Side-chain requirements of a minibinder against the LexA repressor

The site on this LexA repressor, from the Terrabacteria group, poses a mixed chemical problem. It offers strand backbone that can take hydrogen bonds, beside nonpolar side chains interspersed with charged ones. A binder has to cover the nonpolar surface without stranding polar groups away from water. Every structure and every effect on binding described here is a computational prediction, not a measurement.

Target sequence: MGQEESEQVPVAESNVTFIPVVGSIAAGSPILAEENIEDYFPVTNDFLKSSKDVFILKVKGDSMVNAGILDKDYIIIRTQDTAMNGEIVAVLLENEATVKRFFKKANSIKLMPENDFMEPIEVKDAKIIGKVIGVIRKYFQDK

Starting binder, 74 residues: MKKLKVLDRKDSPKGFAIFRAEDEDGNIYDIVLFKEVLEDPDARLELPFKLNNEDGREAYSIYYKDGELYLEKI

The predicted pose of the binder on its target:
Amino acid sequence: MGQEESEQVPVAESNVTFIPVVGSIAAGSPILAEENIEDYFPVTNDFLKSSKDVFILKVKGDSMVNAGILDKDYIIIRTQDTAMNGEIVAVLLENEATVKRFFKKANSIKLMPENDFMEPIEVKDAKIIGKVIGVIRKYFQDK
Amino acid sequence: MKKLKVLDRKDSPKGFAIFRAEDEDGNIYDIVLFKEVLEDPDARLELPFKLNNEDGREAYSIYYKDGELYLEKI
Repeated sequence: MGQEESEQVPVAESNVTFIPVVGSIAAGSPILAEENIEDYFPVTNDFLKSSKDVFILKVKGDSMVNAGILDKDYIIIRTQDTAMNGEIVAVLLENEATVKRFFKKANSIKLMPENDFMEPIEVKDAKIIGKVIGVIRKYFQDK
Repeated sequence: MKKLKVLDRKDSPKGFAIFRAEDEDGNIYDIVLFKEVLEDPDARLELPFKLNNEDGREAYSIYYKDGELYLEKI
């Protein structure tokens, strides 16, 4: 009796990694729990060979516009729970992910938007969920 | 700007296509494009840019027109 070998996904899809796109983060659940994932974003395997344990957030709003991160961008985040000063991170605040520049002070954490019209957030503690490592953008070319 | 000859294309029911394409020098590229980019020759997909690119990849703008792929380093 021959063993049925599971066919690989079609050849083109076997060259593709699917990065989870995280939407809402339910209280108490892991970031990558199925209930938090709203979509998957395909990239070629060469794109990810040096970056594992990633997820994507779709940017809402313009809080990071001075860093070149625009509304509706997909930002690629490497999962980690620490950050160095000056890094752009995803942080969980009140069950909502937000993206800010991170600064650790002696007794507080300062989360800086990159937008001239927005104020920093200072907290005693912050749950870092990852570091932004890339931006993917779709747009129409005007002219 | 570089025109790539499409060697193979596999469409996914998830709204993207995977291309294998070749430049004039014979280099082979595997590229994912979304249906929105495939259906509008003015649409662009920019892959990855602006981040001290930890994976070392160059950033590209990619579009699809008349059955051909076009790739421009940015």

Swaps are always in the binder. Each mutant is built on and compared with the reference, the best design up to that point.

(1) For P48M, the model predicts improved binding. In the binder's fourth strand, proline rests against target F47, whereas methionine lies against target V135 and forms a backbone hydrogen bond with it. Proline lacks an amide hydrogen, so replacing it plausibly lets the strands pair further. This mutant becomes the reference.

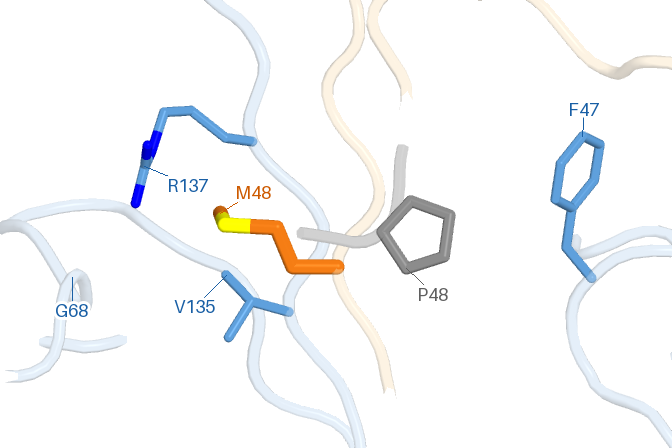
P48M with target F47, G68, V135 and R137; in the close-ups the old side chain is gray, the new one orange and target residues blue. Only one of the repeated predictions is pictured each time, with dashes for its possible hydrogen bonds; the text goes by what most predictions agree on, which may be fewer bonds.

(2) The binder bearing D8S/V32A/E46M is predicted to hold the target far better than the reference. In the fourth strand, M46 trades a salt bridge to target R137 for packing against target V135, R137 and Y139, keeping its backbone hydrogen bond. A32 retains target P42 but releases T44, and S8 loses its hold on target P10 and V11. Wider nonpolar coverage may help, but no swap is isolated. All three are carried forward.

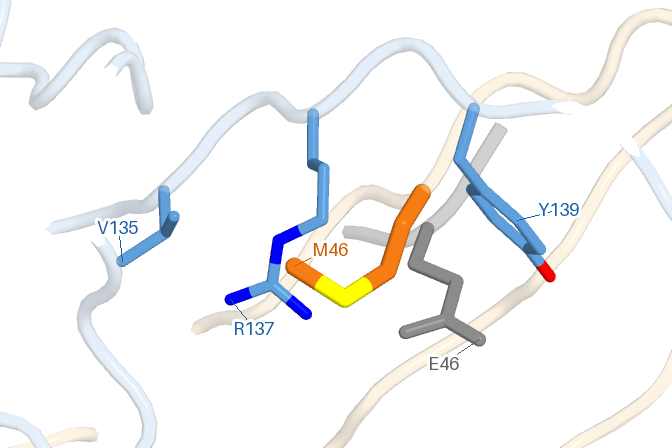
E46M with target V135, R137 and Y139.

(3) For Y60E, the model expects binding to fall sharply. Tyrosine in the fifth strand lies against target F47, which glutamate only grazes, and binder M48 and L51 also lose contacts. A carboxylate is probably a poor partner for this phenyl ring. Y60 stays.

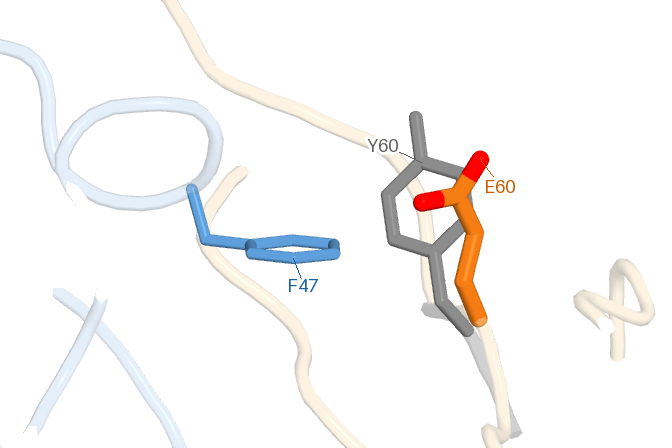
Y60E with target F47.

(4) With L47Q, the computed result is impaired binding. The fourth-strand leucine touches target F47 and I136, while glutamine keeps only F47. A polar amide appears ill suited to this greasy patch, and the swap is dropped.

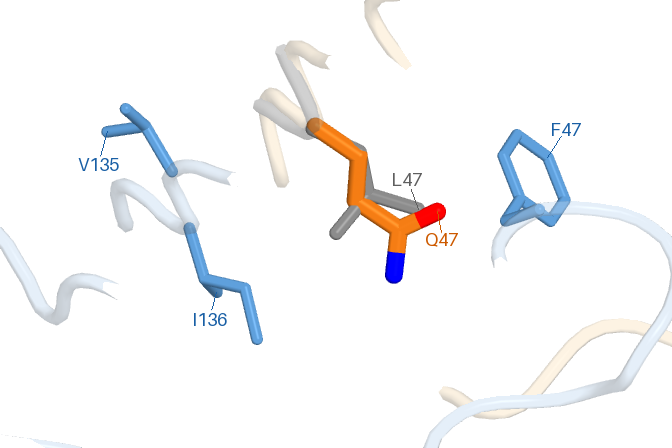
L47Q with target F47, V135 and I136.

(5) The I18E/D42M/S61Y mutant is predicted to bind far worse than the reference. In the second strand, E18 gives up target V11 and gains a hydrogen bond to target S14. M42, in a loop, loses the backbone hydrogen bond to target Q141, and Y61 loses the serine's hydrogen bond to target Y139. Any of these changes could contribute, and none is kept.

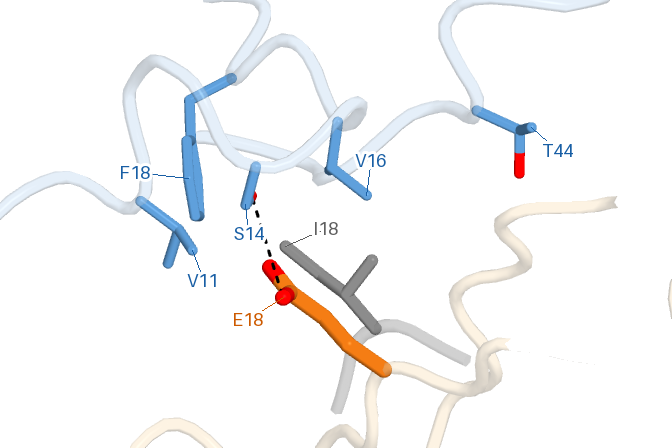
I18E with target V11, S14, V16, F18 and T44.

(6) For L51S, modelled binding drops steeply. The loop leucine covers target G134 and V135, whereas serine makes no lasting contact. Neighboring binder N52 also loses its hydrogen bond to the backbone of target I88, suggesting that the leucine anchors this loop. L51 is retained.

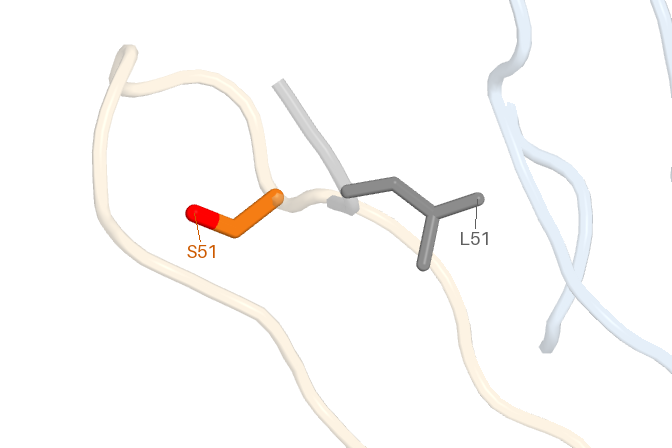
L51S, with the old binder laid onto the new pose and no target residue close enough to be drawn.

(7) For Y60I, the prediction is weaker binding. Isoleucine still meets target F47, although binder I31 no longer does. The penalty is milder than with glutamate, so nonpolar character seems to help without fully replacing the flat ring. The reference stands.

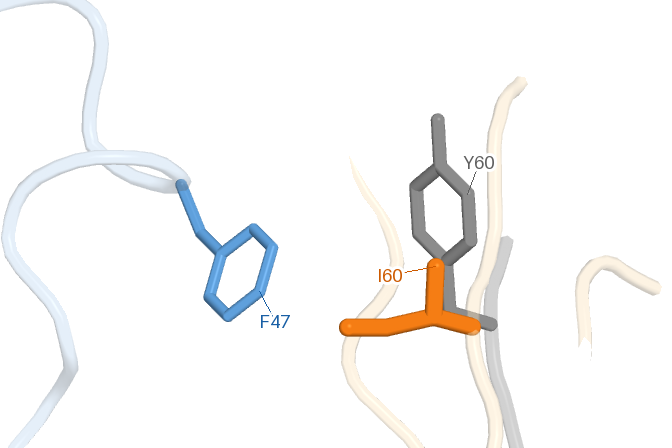
Y60I with target F47.

(8) The binder bearing L7A/E36Y/N52Y is expected to attach much less well than the reference. Position 7 has no steady target contact with either residue. In the helix, Y36 replaces a salt bridge to target K138 with packing alone. In the loop, Y52 keeps its hydrogen bonds to the target backbone and adds packing against target I88, but binder M48 and L51 lose contacts. The lost charge pair or the added bulk may be responsible, and the set is discarded.

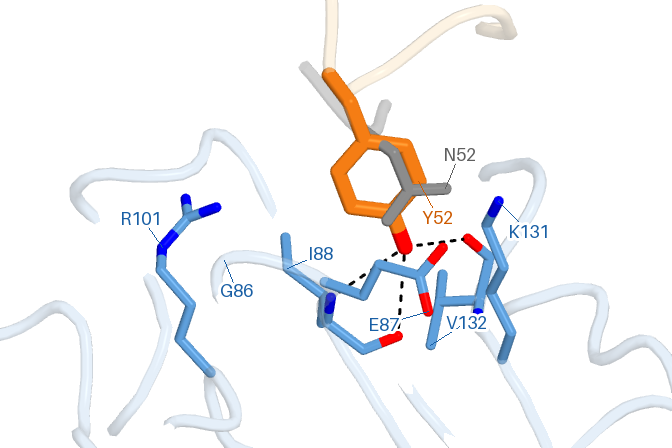
N52Y with target G86, E87, I88, R101, K131 and V132.

(9) For R20M, the model expects binding to fall. Arginine in the second strand leans on target V11, while methionine finds no steady partner. The longer side chain may be needed to reach this stretch of the target, and R20 remains.

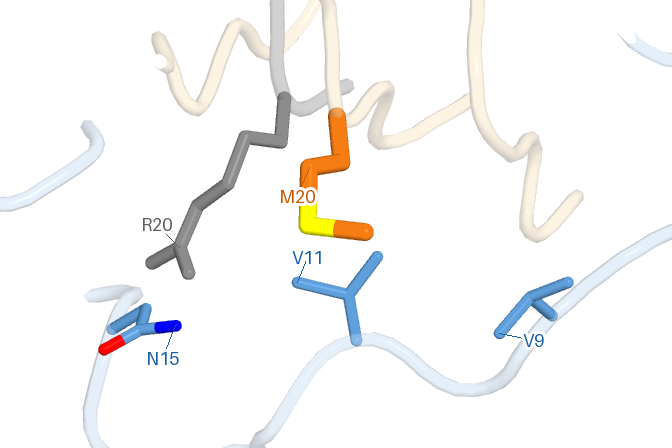
R20M with target V9, V11 and N15.

(10) M48L gives impaired binding in the model. Leucine preserves both the backbone hydrogen bond and the packing with target V135, but misses target G68, which methionine touches in the reference. Strand pairing is thus apparently only part of this position's role, with a long, unbranched side chain supplying extra reach. M48 stays.

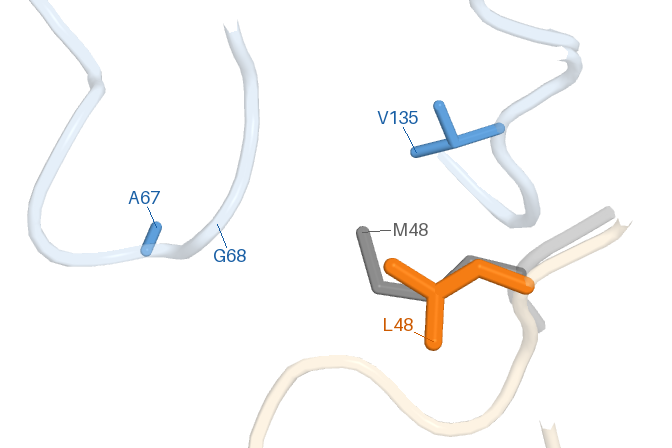
M48L with target A67, G68 and V135.

(11) The binder bearing K10Q is predicted to bind about as well as the reference. The first-strand lysine only brushes target V11, and glutamine settles against target P10. The charge at this peripheral position seems to matter little, and the swap is not adopted.

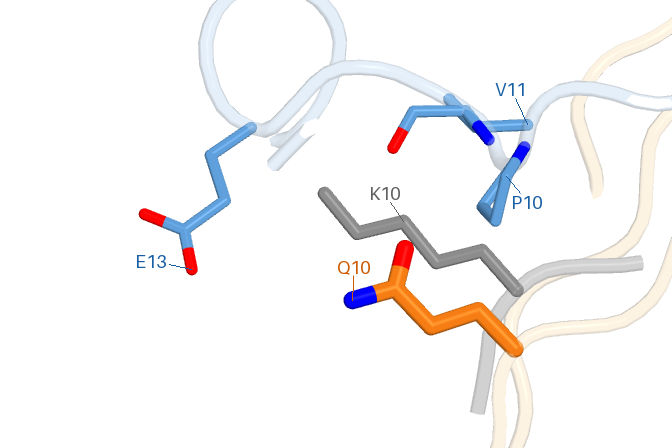
K10Q with target P10, V11 and E13.

(12) For D42N, the model expects binding to hold. Both residues make the same backbone hydrogen bond with target Q141, an interaction that needs no side-chain charge. The reference is unchanged.

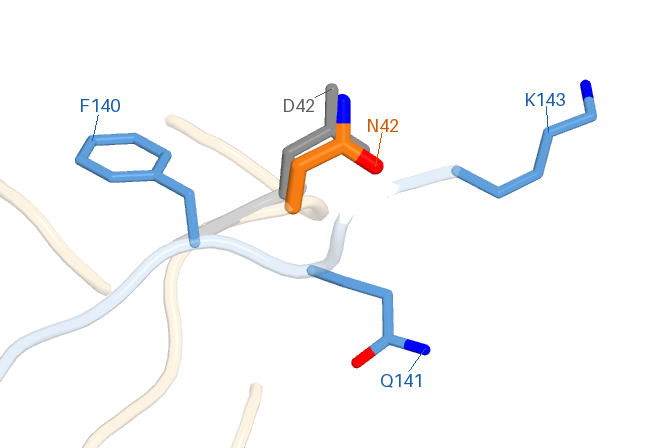
D42N with target F140, Q141 and K143.

(13) With F34I, the computed result is improved binding. In this loop, phenylalanine contacts target F41 and K138, and isoleucine only F41. The contacts do not explain the gain, though a smaller nonpolar group may fit more easily. This mutant becomes the reference.

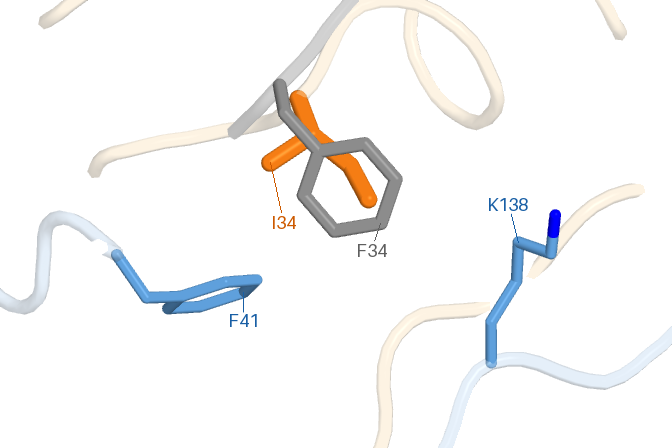
F34I with target F41 and K138.

(14) The D30E mutant is predicted to bind less well than the reference. In the third strand, glutamate keeps the hydrogen bonds to target N15, T44 and D46, adds packing against N15, and no longer holds its charge close to D46. These changes look favorable and leave the decline unexplained. D30 is kept.

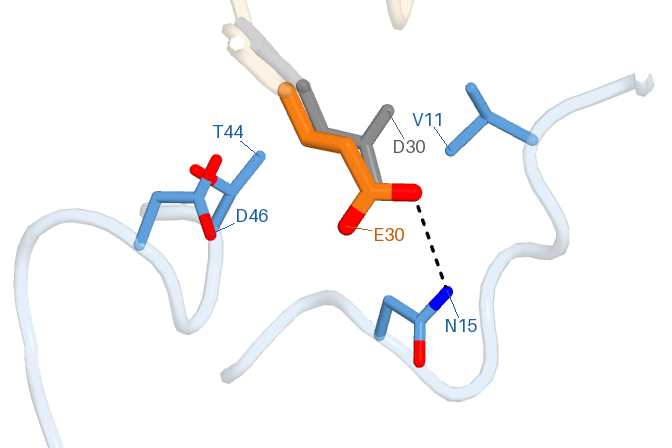
D30E with target V11, N15, T44 and D46.

(15) For A32T, modelled binding falls. The third-strand alanine touches only target P42. Threonine adds target V16 and T44 and a hydrogen bond to the P42 backbone, while binder F49 loses target I76. Valine also leaves this position in an improved mutant, albeit with other swaps, so a branched side chain may hold the surfaces apart. A32 stays.

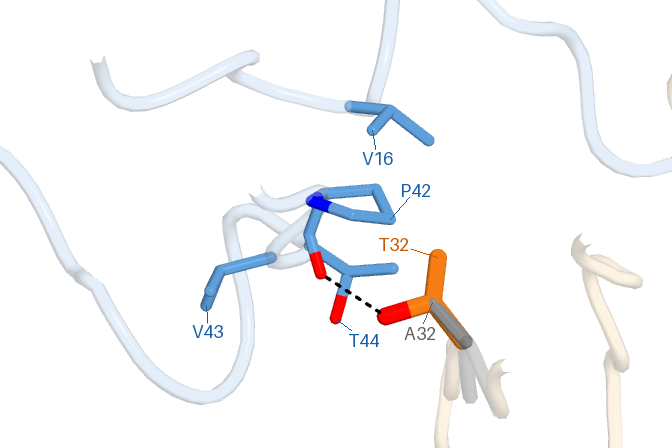
A32T with target V16, P42, V43 and T44.

(16) For L45F, the prediction is severely impaired binding. The fourth-strand leucine just skims target F41, I136 and R137. Phenylalanine presses against target F41, I136 and K138, and binder F49 again loses target I76. The ring may be too large to sit between the paired strands' neighbors without shifting them, so the swap is dropped despite its closer contact.

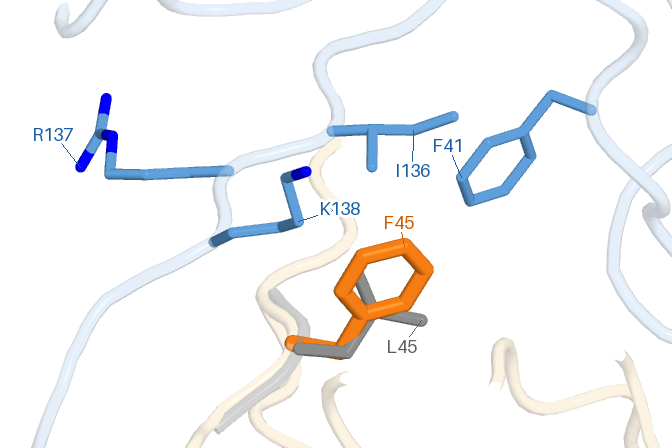
L45F with target F41, I136, R137 and K138.

(17) The binder bearing K10F/I18K/D42E is expected to bind about as well as the reference. F10 makes no steady contact, and E42 preserves the backbone bond to target Q141. K18 stays against target V16 and exchanges packing on target V11 for a hydrogen bond to its backbone. These positions appear tolerant, although opposing effects could cancel. The set is not carried forward.

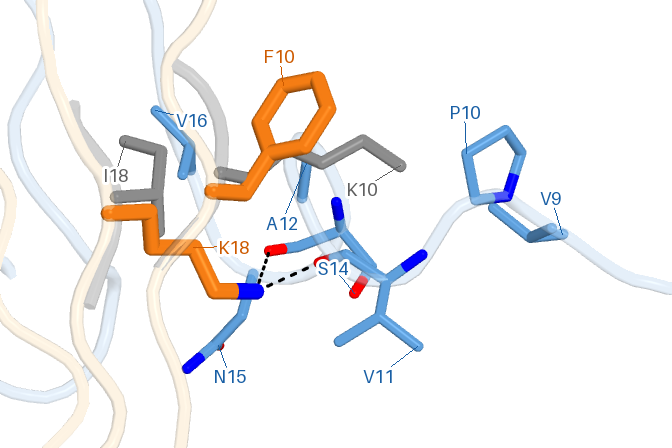
I18K and K10F with target V9, P10, V11, A12, S14, N15 and V16.

(18) For Y60F, the model expects binding to hold. Phenylalanine lies against target F47 as tyrosine does. Taken with the glutamate and isoleucine results, this suggests that the aromatic ring matters and the hydroxyl is dispensable. The reference keeps Y60.

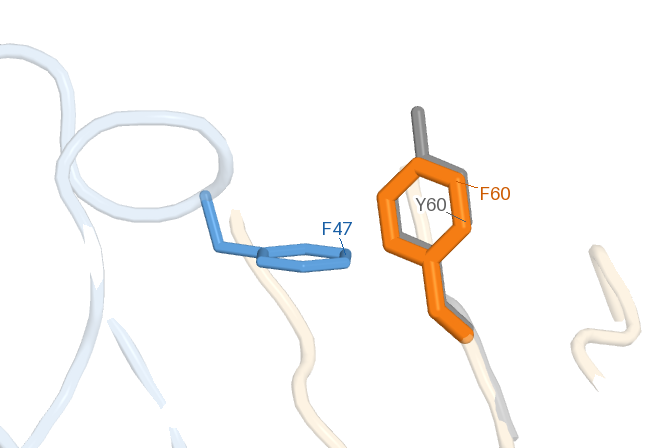
Y60F with target F47.

The best design overall is mutant 13, which carries D8S/V32A/F34I/E46M/P48M. It is predicted to bind far better than the starting design, and its interface is modelled with confidence.

Final binder: MKKLKVLSRKDSPKGFAIFRAEDEDGNIYDIALIKEVLEDPDARLMLMFKLNNEDGREAYSIYYKDGELYLEKI

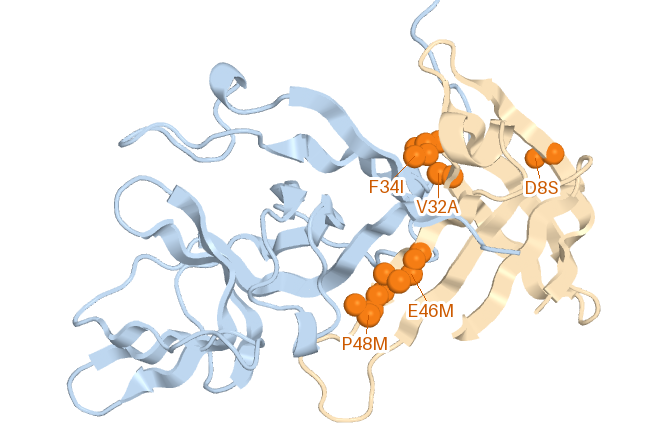
The whole final complex, with the target pale blue, the binder pale orange and side chains that differ from the start as orange spheres.

The predictions favor a binder whose fourth strand and preceding loop pair with the target backbone, through binder positions 48, 46, 44 and 42 facing target V135, R137, Y139 and Q141. Nonpolar side chains carry much of the remaining interface. Methionine is preferred to proline or leucine at binder position 48, and is also present at 46, though untested alone. Binder L47 covers target F47 and I136, L51 covers target G134 and V135, and position 60 calls for an aromatic ring against target F47.

Elsewhere on the binder, the model prefers modest size: alanine at 32, isoleucine at 34, leucine at 45 and aspartate at 30. R20 is worth keeping, as perhaps are the polar contacts of E36, N52 and S61, which are changed only in combination. Position 10 tolerates variety, and 42 accepts similar polar residues. The predictions argue against polar or charged replacements at 47, 51 and 60, and against extra bulk at 32 and 45, even when it brings new contacts.